# Interface edits in a minibinder against a Fusarium lectin domain

The target was a ricin B lectin domain-containing protein from Fusarium.

Target sequence: MSGATVTLNTPQDGDIMYTVQQNEFKEAEYGGEGNKTIFDWSFGPVMNQGCIDLNTYEIKITPTYNGIQAGTLDGSLKDGMGINLDLFTAKGSQRWYLKNGNEIWTNLDIKIVFDGSFQGDYKIMSF

Starting binder sequence: SYRNYLKIVARFFENFVKKTAPATVAERRENSEIALEFAKIQAKNEVLTPEVKKLIRELIKILKEILKNLEGGFDKLLGKFEKVVDKIKAFLQ

This is the structural model for those sequences.
Amino acid sequence: MSGATVTLNTPQDGDIMYTVQQNEFKEAEYGGEGNKTIFDWSFGPVMNQGCIDLNTYEIKITPTYNGIQAGTLDGSLKDGMGINLDLFTAKGSQRWYLKNGNEIWTNLDIKIVFDGSFQGDYKIMSF
Amino acid sequence: SYRNYLKIVARFFENFVKKTAPATVAERRENSEIALEFAKIQAKNEVLTPEVKKLIRELIKILKEILKNLEGGFDKLLGKFEKVVDKIKAFLQ
């Protein structure tokens, strides 16, 4: 098998945290679905692309770490959402939350191979 | 966006060079194996243009040579690697 792939695990009941793990190498696949308001954010080795429904706060996010897509997370920004990373190039977590009723924010707490640690809170967009 | 994606890919390879230049033989092997697997992923990534993917395939060839020459000739091979990374970065202009 000449490719690596990832396994994206949905949260347990009552939890908001996804987990992504590196499996064997596999061709990268990109997926995503636009809805209401689209966003495309990046910081260092991290990209977050997705959309939010401004009436329901349903949010879909496809995060990419060092160019490796983790899959698409689907949840409510009102509850928050997150992902635990267990990739060959990235470990740690990223979380997304609503701030001030009208802002998508993210918290990074990750270590990237060859790059170092990224810790902090960042605004993705206002709506 | 494509530009942000390419910046991330180039950043990975730049950081590989920085971390690996002063490294021990064991670290050279480990880092080069990681970089090789990353390069193989990116060479098949449909987000990247054919021109960039061609340069990444050159990086793959150099990484395979590095893995055969972890002591003698290593510095020259890493220098060749870095020059190809510079060509990839030229697309960010």

Every structure and binding outcome here is a prediction from interface modelling, not a measurement.

## 1. Y5H and F16W

The paired edits Y5H and F16W, both in helix 1, were predicted to be harmless, and the starting binder remained the working design. Binder Y5 had rested against target M47 and G67 and hydrogen-bonded to the G67 backbone, whereas histidine kept only the G67 packing. Tryptophan lay against target F114 as phenylalanine had, although binder F12 lost contact with target T89. Retaining a ring at both positions may have preserved enough of the fit.

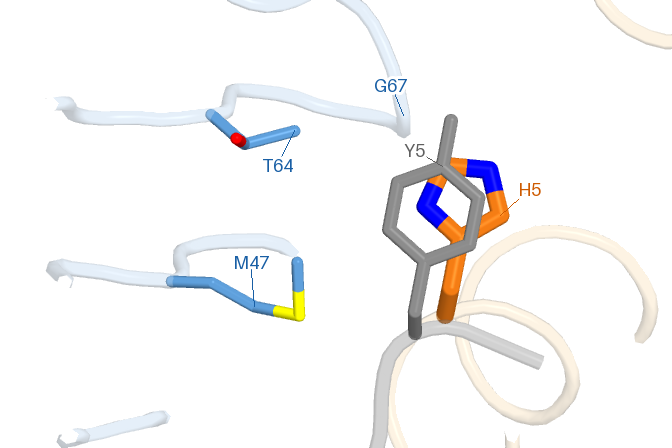
Y5H beside target M47, T64 and G67, with the old side chain in gray, the new one in orange and target residues in blue. Throughout, dashed lines are the polar contacts of just the one model drawn; the text counts only contacts that most of the models share.

## 2. E37R

E37R, in helix 2, was predicted to be helpful and entered the working design. Both glutamate and arginine packed against target F88, so the contacts alone did not explain the gain. Arginine may be the better neighbour because its positive charge can interact favorably with an aromatic face.

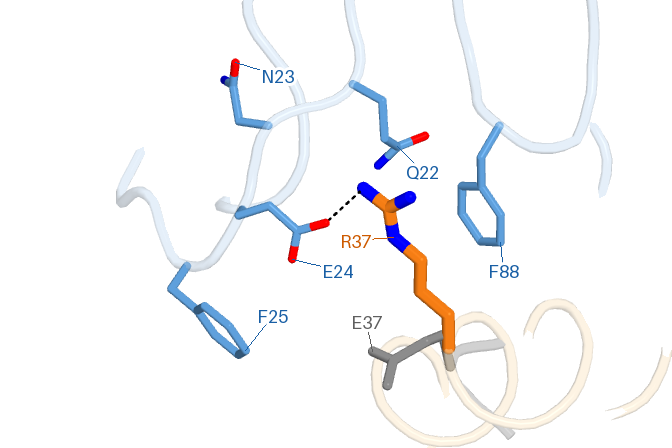
E37R with target Q22, N23, E24, F25 and F88.

## 3. F12Y

The prediction for F12Y, in helix 1, was strongly harmful, and the edit was dropped. Tyrosine retained phenylalanine's contacts with target T89 and F114 and added N66 and V113, while binder F38 and I41 reached target I68. One possible reason for the loss, despite this broader contact, was the cost of burying a hydroxyl without a hydrogen-bond partner.

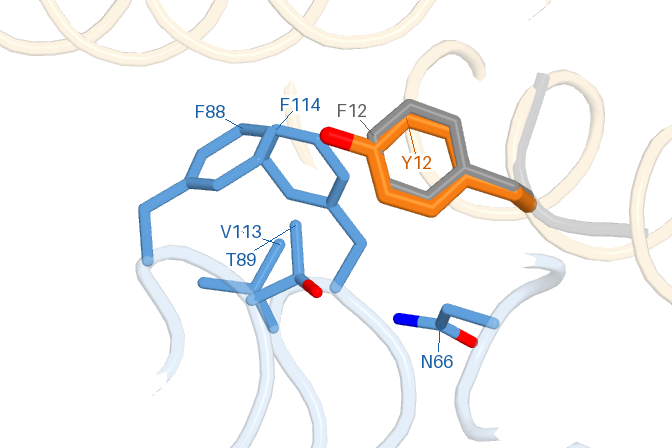
F12Y among target N66, F88, T89, V113 and F114.

## 4. S1K and F16V

Together, S1K and F16V were predicted to be harmful and were not kept. At the binder's N-terminus, a backbone hydrogen bond to target D40 gave way to packing against Q49. Valine still touched target F114, and binder N15 switched its hydrogen bond from target D115 to the F114 backbone. The small valine may have covered that ring less well, but neither edit was tested alone.

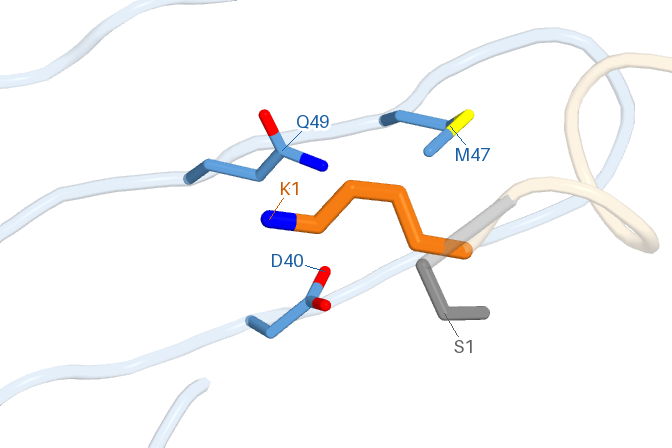
S1K near target D40, M47 and Q49.

## 5. I8H

I8H, in helix 1, was predicted to be harmful, so isoleucine stayed. It had nestled against target P45, M47 and N66. Histidine instead lay against target G44 and P45 and hydrogen-bonded to S42 and the G44 backbone. These polar interactions apparently did not repay the loss of aliphatic packing.

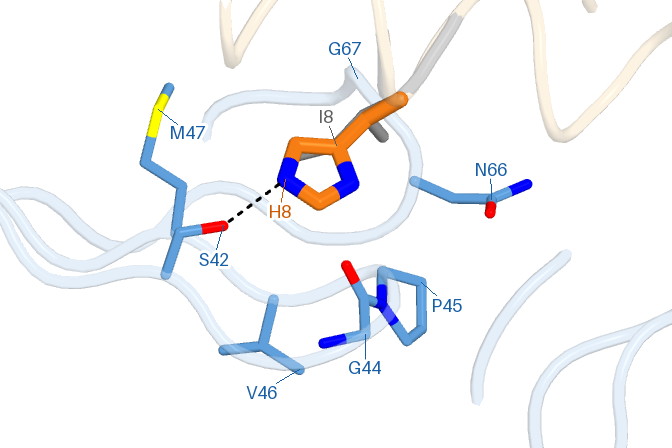
I8H near target S42, G44, P45, M47 and N66, with the old binder laid onto the new pose.

## 6. Y5Q and K44W

The variant carrying Y5Q and K44W was predicted to be very harmful and was discarded. Glutamine only grazed target M47 and G67, giving up tyrosine's packing against M47, T64 and G67 and its bond to the G67 backbone. In helix 2, position 44 merely brushed the target's N-terminus with either side chain. Binder R11 gained packing against target D115. Losing the ring at position 5 seemed the likelier cause, though the pairing left this uncertain.

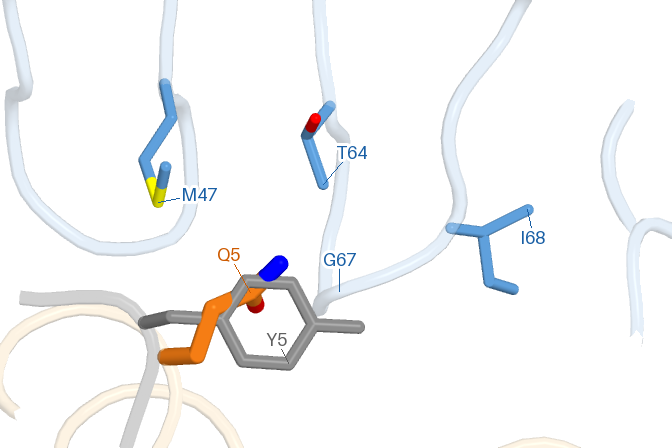
Y5Q with target M47, T64, G67 and I68.

## 7. N15T and Q42F

Combining N15T and Q42F was predicted to be harmful, leaving the working design unchanged. In helix 1, threonine touched target F114 and D115 but lacked asparagine's hydrogen bond to D115. In helix 2, phenylalanine replaced glutamine's bond to the target G67 backbone with simple packing. Binder S1, N4 and R11 gained contacts, but F12, I34 and F38 lost theirs with target T89, V113 and N66, respectively. The penalty may therefore have been spread across the interface.

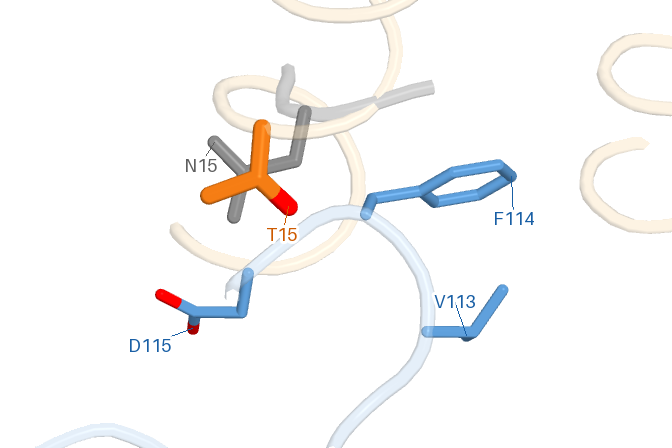
N15T beside target V113, F114 and D115.

## 8. I8V and F38Y

I8V and F38Y were jointly predicted to be helpful, and both were carried forward. The shorter valine kept target P45 and N66 but released M47. In helix 2, tyrosine preserved phenylalanine's packing against target N66 and F88, added I68 and hydrogen-bonded to the N66 backbone. Binder I41 lost contact with target T5. Unlike the hydroxyl introduced at position 12, this one found a partner, which plausibly contributed, although the edits were not separated.

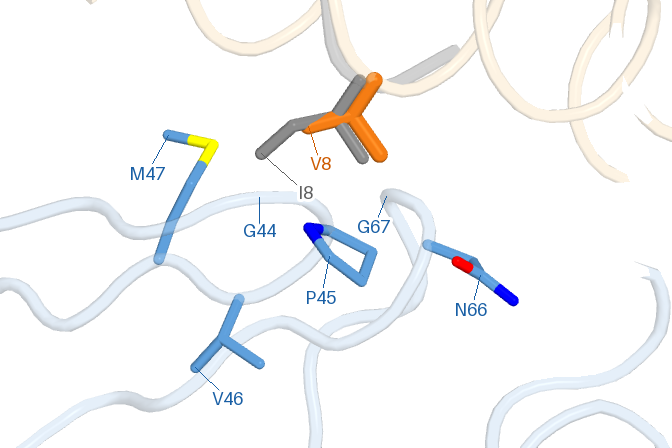
I8V alongside target G44, P45, V46, M47, N66 and G67.

## 9. N15W and R37M

For N15W with R37M, the predicted effect was harmful, and neither edit was retained. Tryptophan kept asparagine's contact with target F114 and its hydrogen bond to D115, and also packed against D115. Methionine lay against target F88 as arginine had. The contacts offered no clear explanation; extra bulk at position 15 or lost charge at 37 could have been responsible.

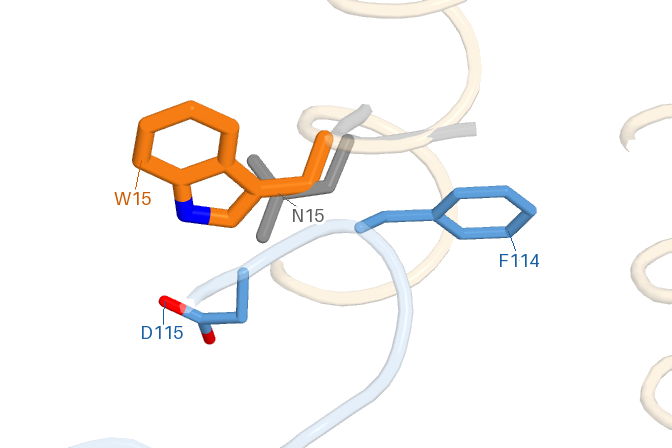
N15W with target F114 and D115.

## 10. S1N and R37G

S1N plus R37G was predicted to be severely harmful and was set aside. Position 1 stayed only loosely associated with target D40 and Q49. Glycine, however, gave up arginine's contact with target F88 and only skimmed F25, while binder I34 and Y38 also lost F88 and binder N4 lost target M47. Because glycine lacks a side chain and tends to destabilize helices, it probably loosened the hold of helix 2.

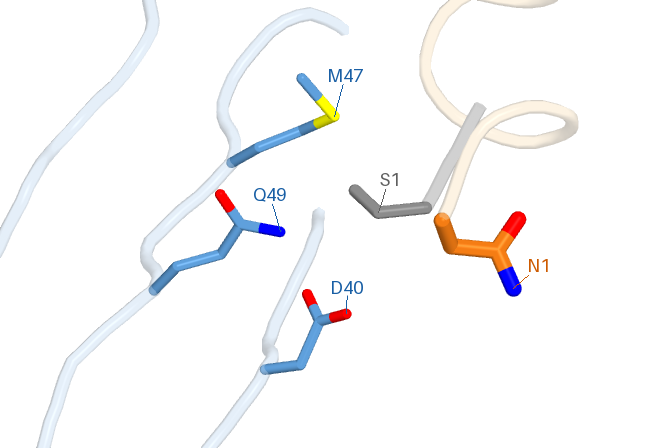
S1N near target D40, M47 and Q49.

## 11. K44E

The charge reversal K44E was predicted to be harmless but brought no advantage, so lysine remained. Neither residue made a lasting contact with the target, consistent with a position outside the main interface.

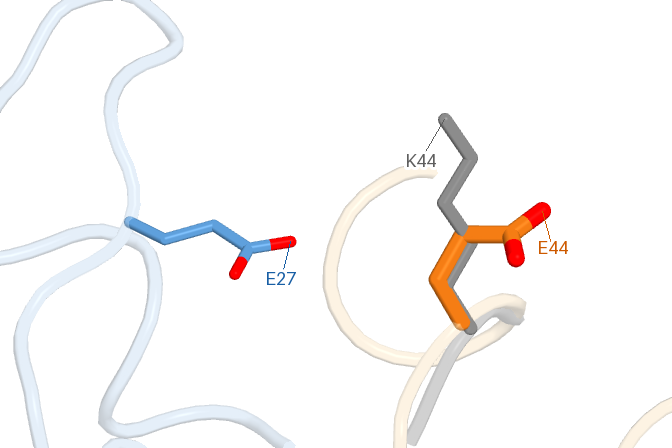
K44E with target E27.

## 12. S1R and Y5F

S1R and Y5F together were predicted to be neutral and were not adopted. Arginine, like serine, hardly engaged target D40, M47 and Q49. Phenylalanine retained tyrosine's contact with target G67 but lost M47 and T64. As with histidine earlier, a ring against target G67 appeared to be sufficient.

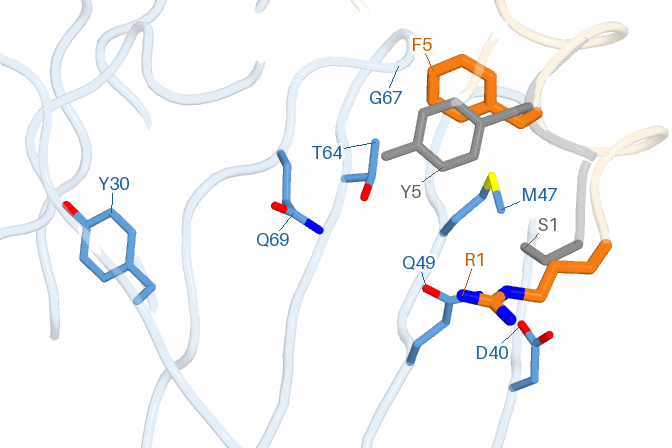
Y5F and S1R with target residues including D40, M47, Q49, T64 and G67.

## 13. F16R

On its own, F16R was predicted to be harmful, and the working design kept phenylalanine. Both side chains met target F114, so no lost contact accounted for the result. Considered alongside the tryptophan and valine variants, it suggested a preference for a large aromatic side chain here.

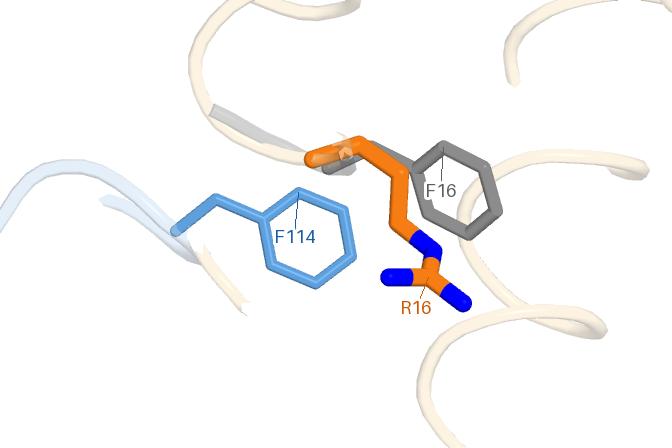
F16R beside target F114.

## 14. R11F

R11F, in helix 1, was predicted to be harmless, though it was not carried forward. Arginine's salt bridge to target D115 disappeared, phenylalanine found no stable partner, and binder N15 also lost its hydrogen bond to D115. These polar links apparently contributed little net benefit, perhaps because water competed for them.

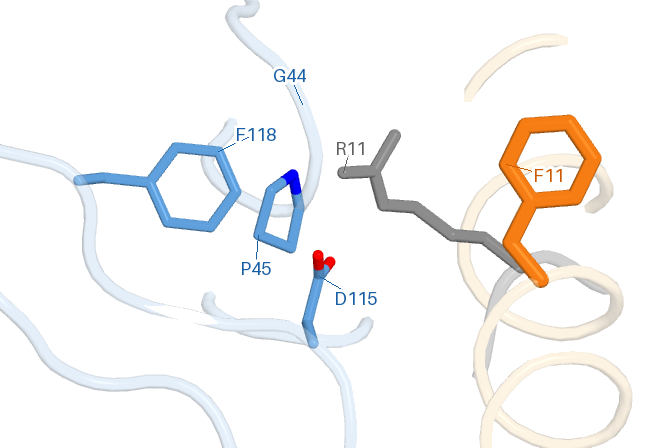
R11F near target G44, P45, D115 and F118.

## 15. S1G and Y38R

Pairing S1G with Y38R was predicted to be highly harmful, and the variant was dropped. Position 1 remained marginal. Arginine preserved the hydrogen bond to the target N66 backbone but lost tyrosine's packing against N66, I68 and F88. Binder I41 also lost target F88, and binder Q42 its bond to target G67, although binder V8 gained target M47. The hydrogen bond at position 38 thus seemed unable to substitute for the ring.

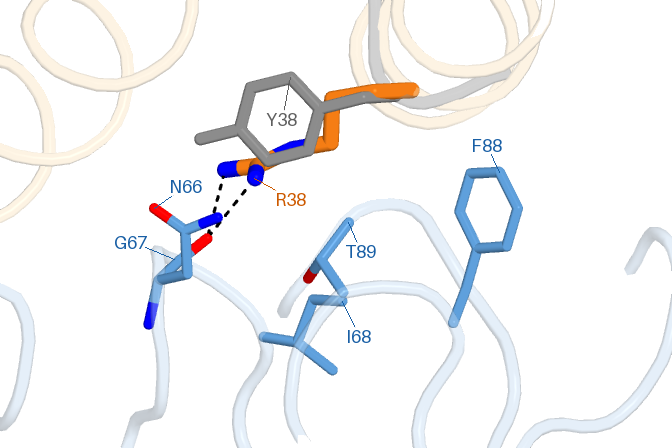
Y38R among target N66, G67, I68, F88 and T89.

## 16. N31H and Q42M

N31H and Q42M, both in helix 2, were predicted to be helpful and joined the working design. Histidine lay against target F114 as asparagine had. Methionine gave up the hydrogen bond to the target G67 backbone and only brushed N66, G67 and I68. Meanwhile, binder V8 and R11 gained packing against target M47 and G44, respectively. Ring-to-ring contact at position 31 or a small resettling of helix 1 might explain the gain, but neither edit could be credited alone.

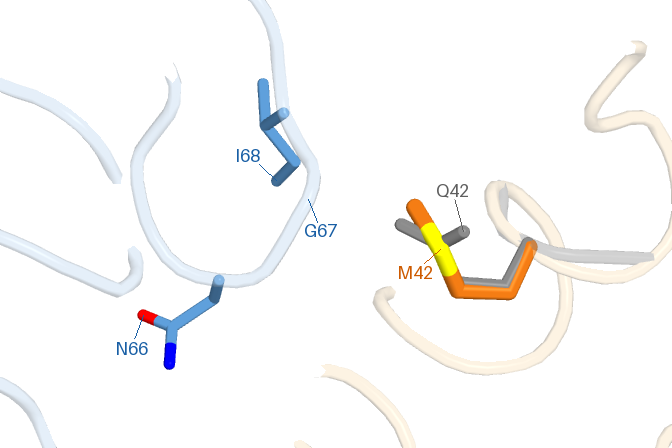
Q42M near target N66, G67 and I68, with the old binder laid onto the new pose.

## Final design and target preferences

The best design carried I8V, N31H, E37R, F38Y and Q42M. It was predicted to be far better than the starting binder, and its interface was modelled with confidence.

Final binder sequence: SYRNYLKVVARFFENFVKKTAPATVAERREHSEIALRYAKIMAKNEVLTPEVKKLIRELIKILKEILKNLEGGFDKLLGKFEKVVDKIKAFLQ

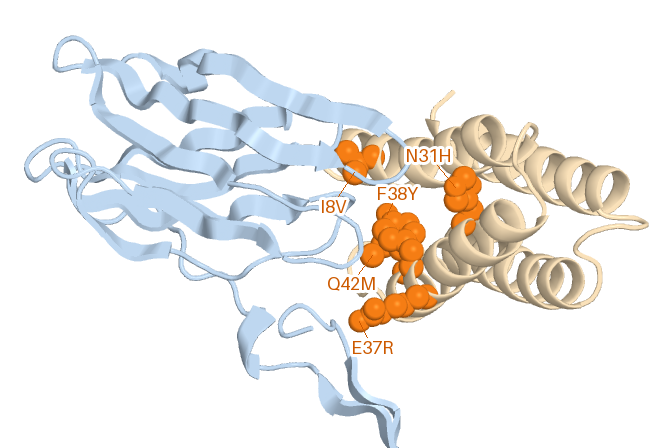
The final complex, with the target in pale blue, the binder in pale orange and side chains that differ from the start as orange spheres.

The predictions favored a binder that covered two phenylalanines in the target's loops. Target F114 was met by binder F12, N15, F16, K19, H31 and I34, and target F88 by binder I34, R37, Y38 and I41. The preferred side chains were phenylalanine at 12, a large aromatic at 16, arginine at 37 and an aromatic at 38, where tyrosine could also bond to the target N66 backbone. Asparagine at 15, histidine at 31 and methionine at 42 were supported only by paired edits. Along target P45, M47 and G67, the predictions favored a branched aliphatic residue at binder position 8 and a ring at 5, while positions 1, 11 and 44 appeared more permissive.

The predictions argued against tyrosine at 12, histidine at 8 and arginine at 16, and, less directly, against glycine at 37 or removing the rings at 5 and 38. Overall, well-fitted nonpolar and aromatic packing appeared to matter more than additional hydrogen bonds or salt bridges.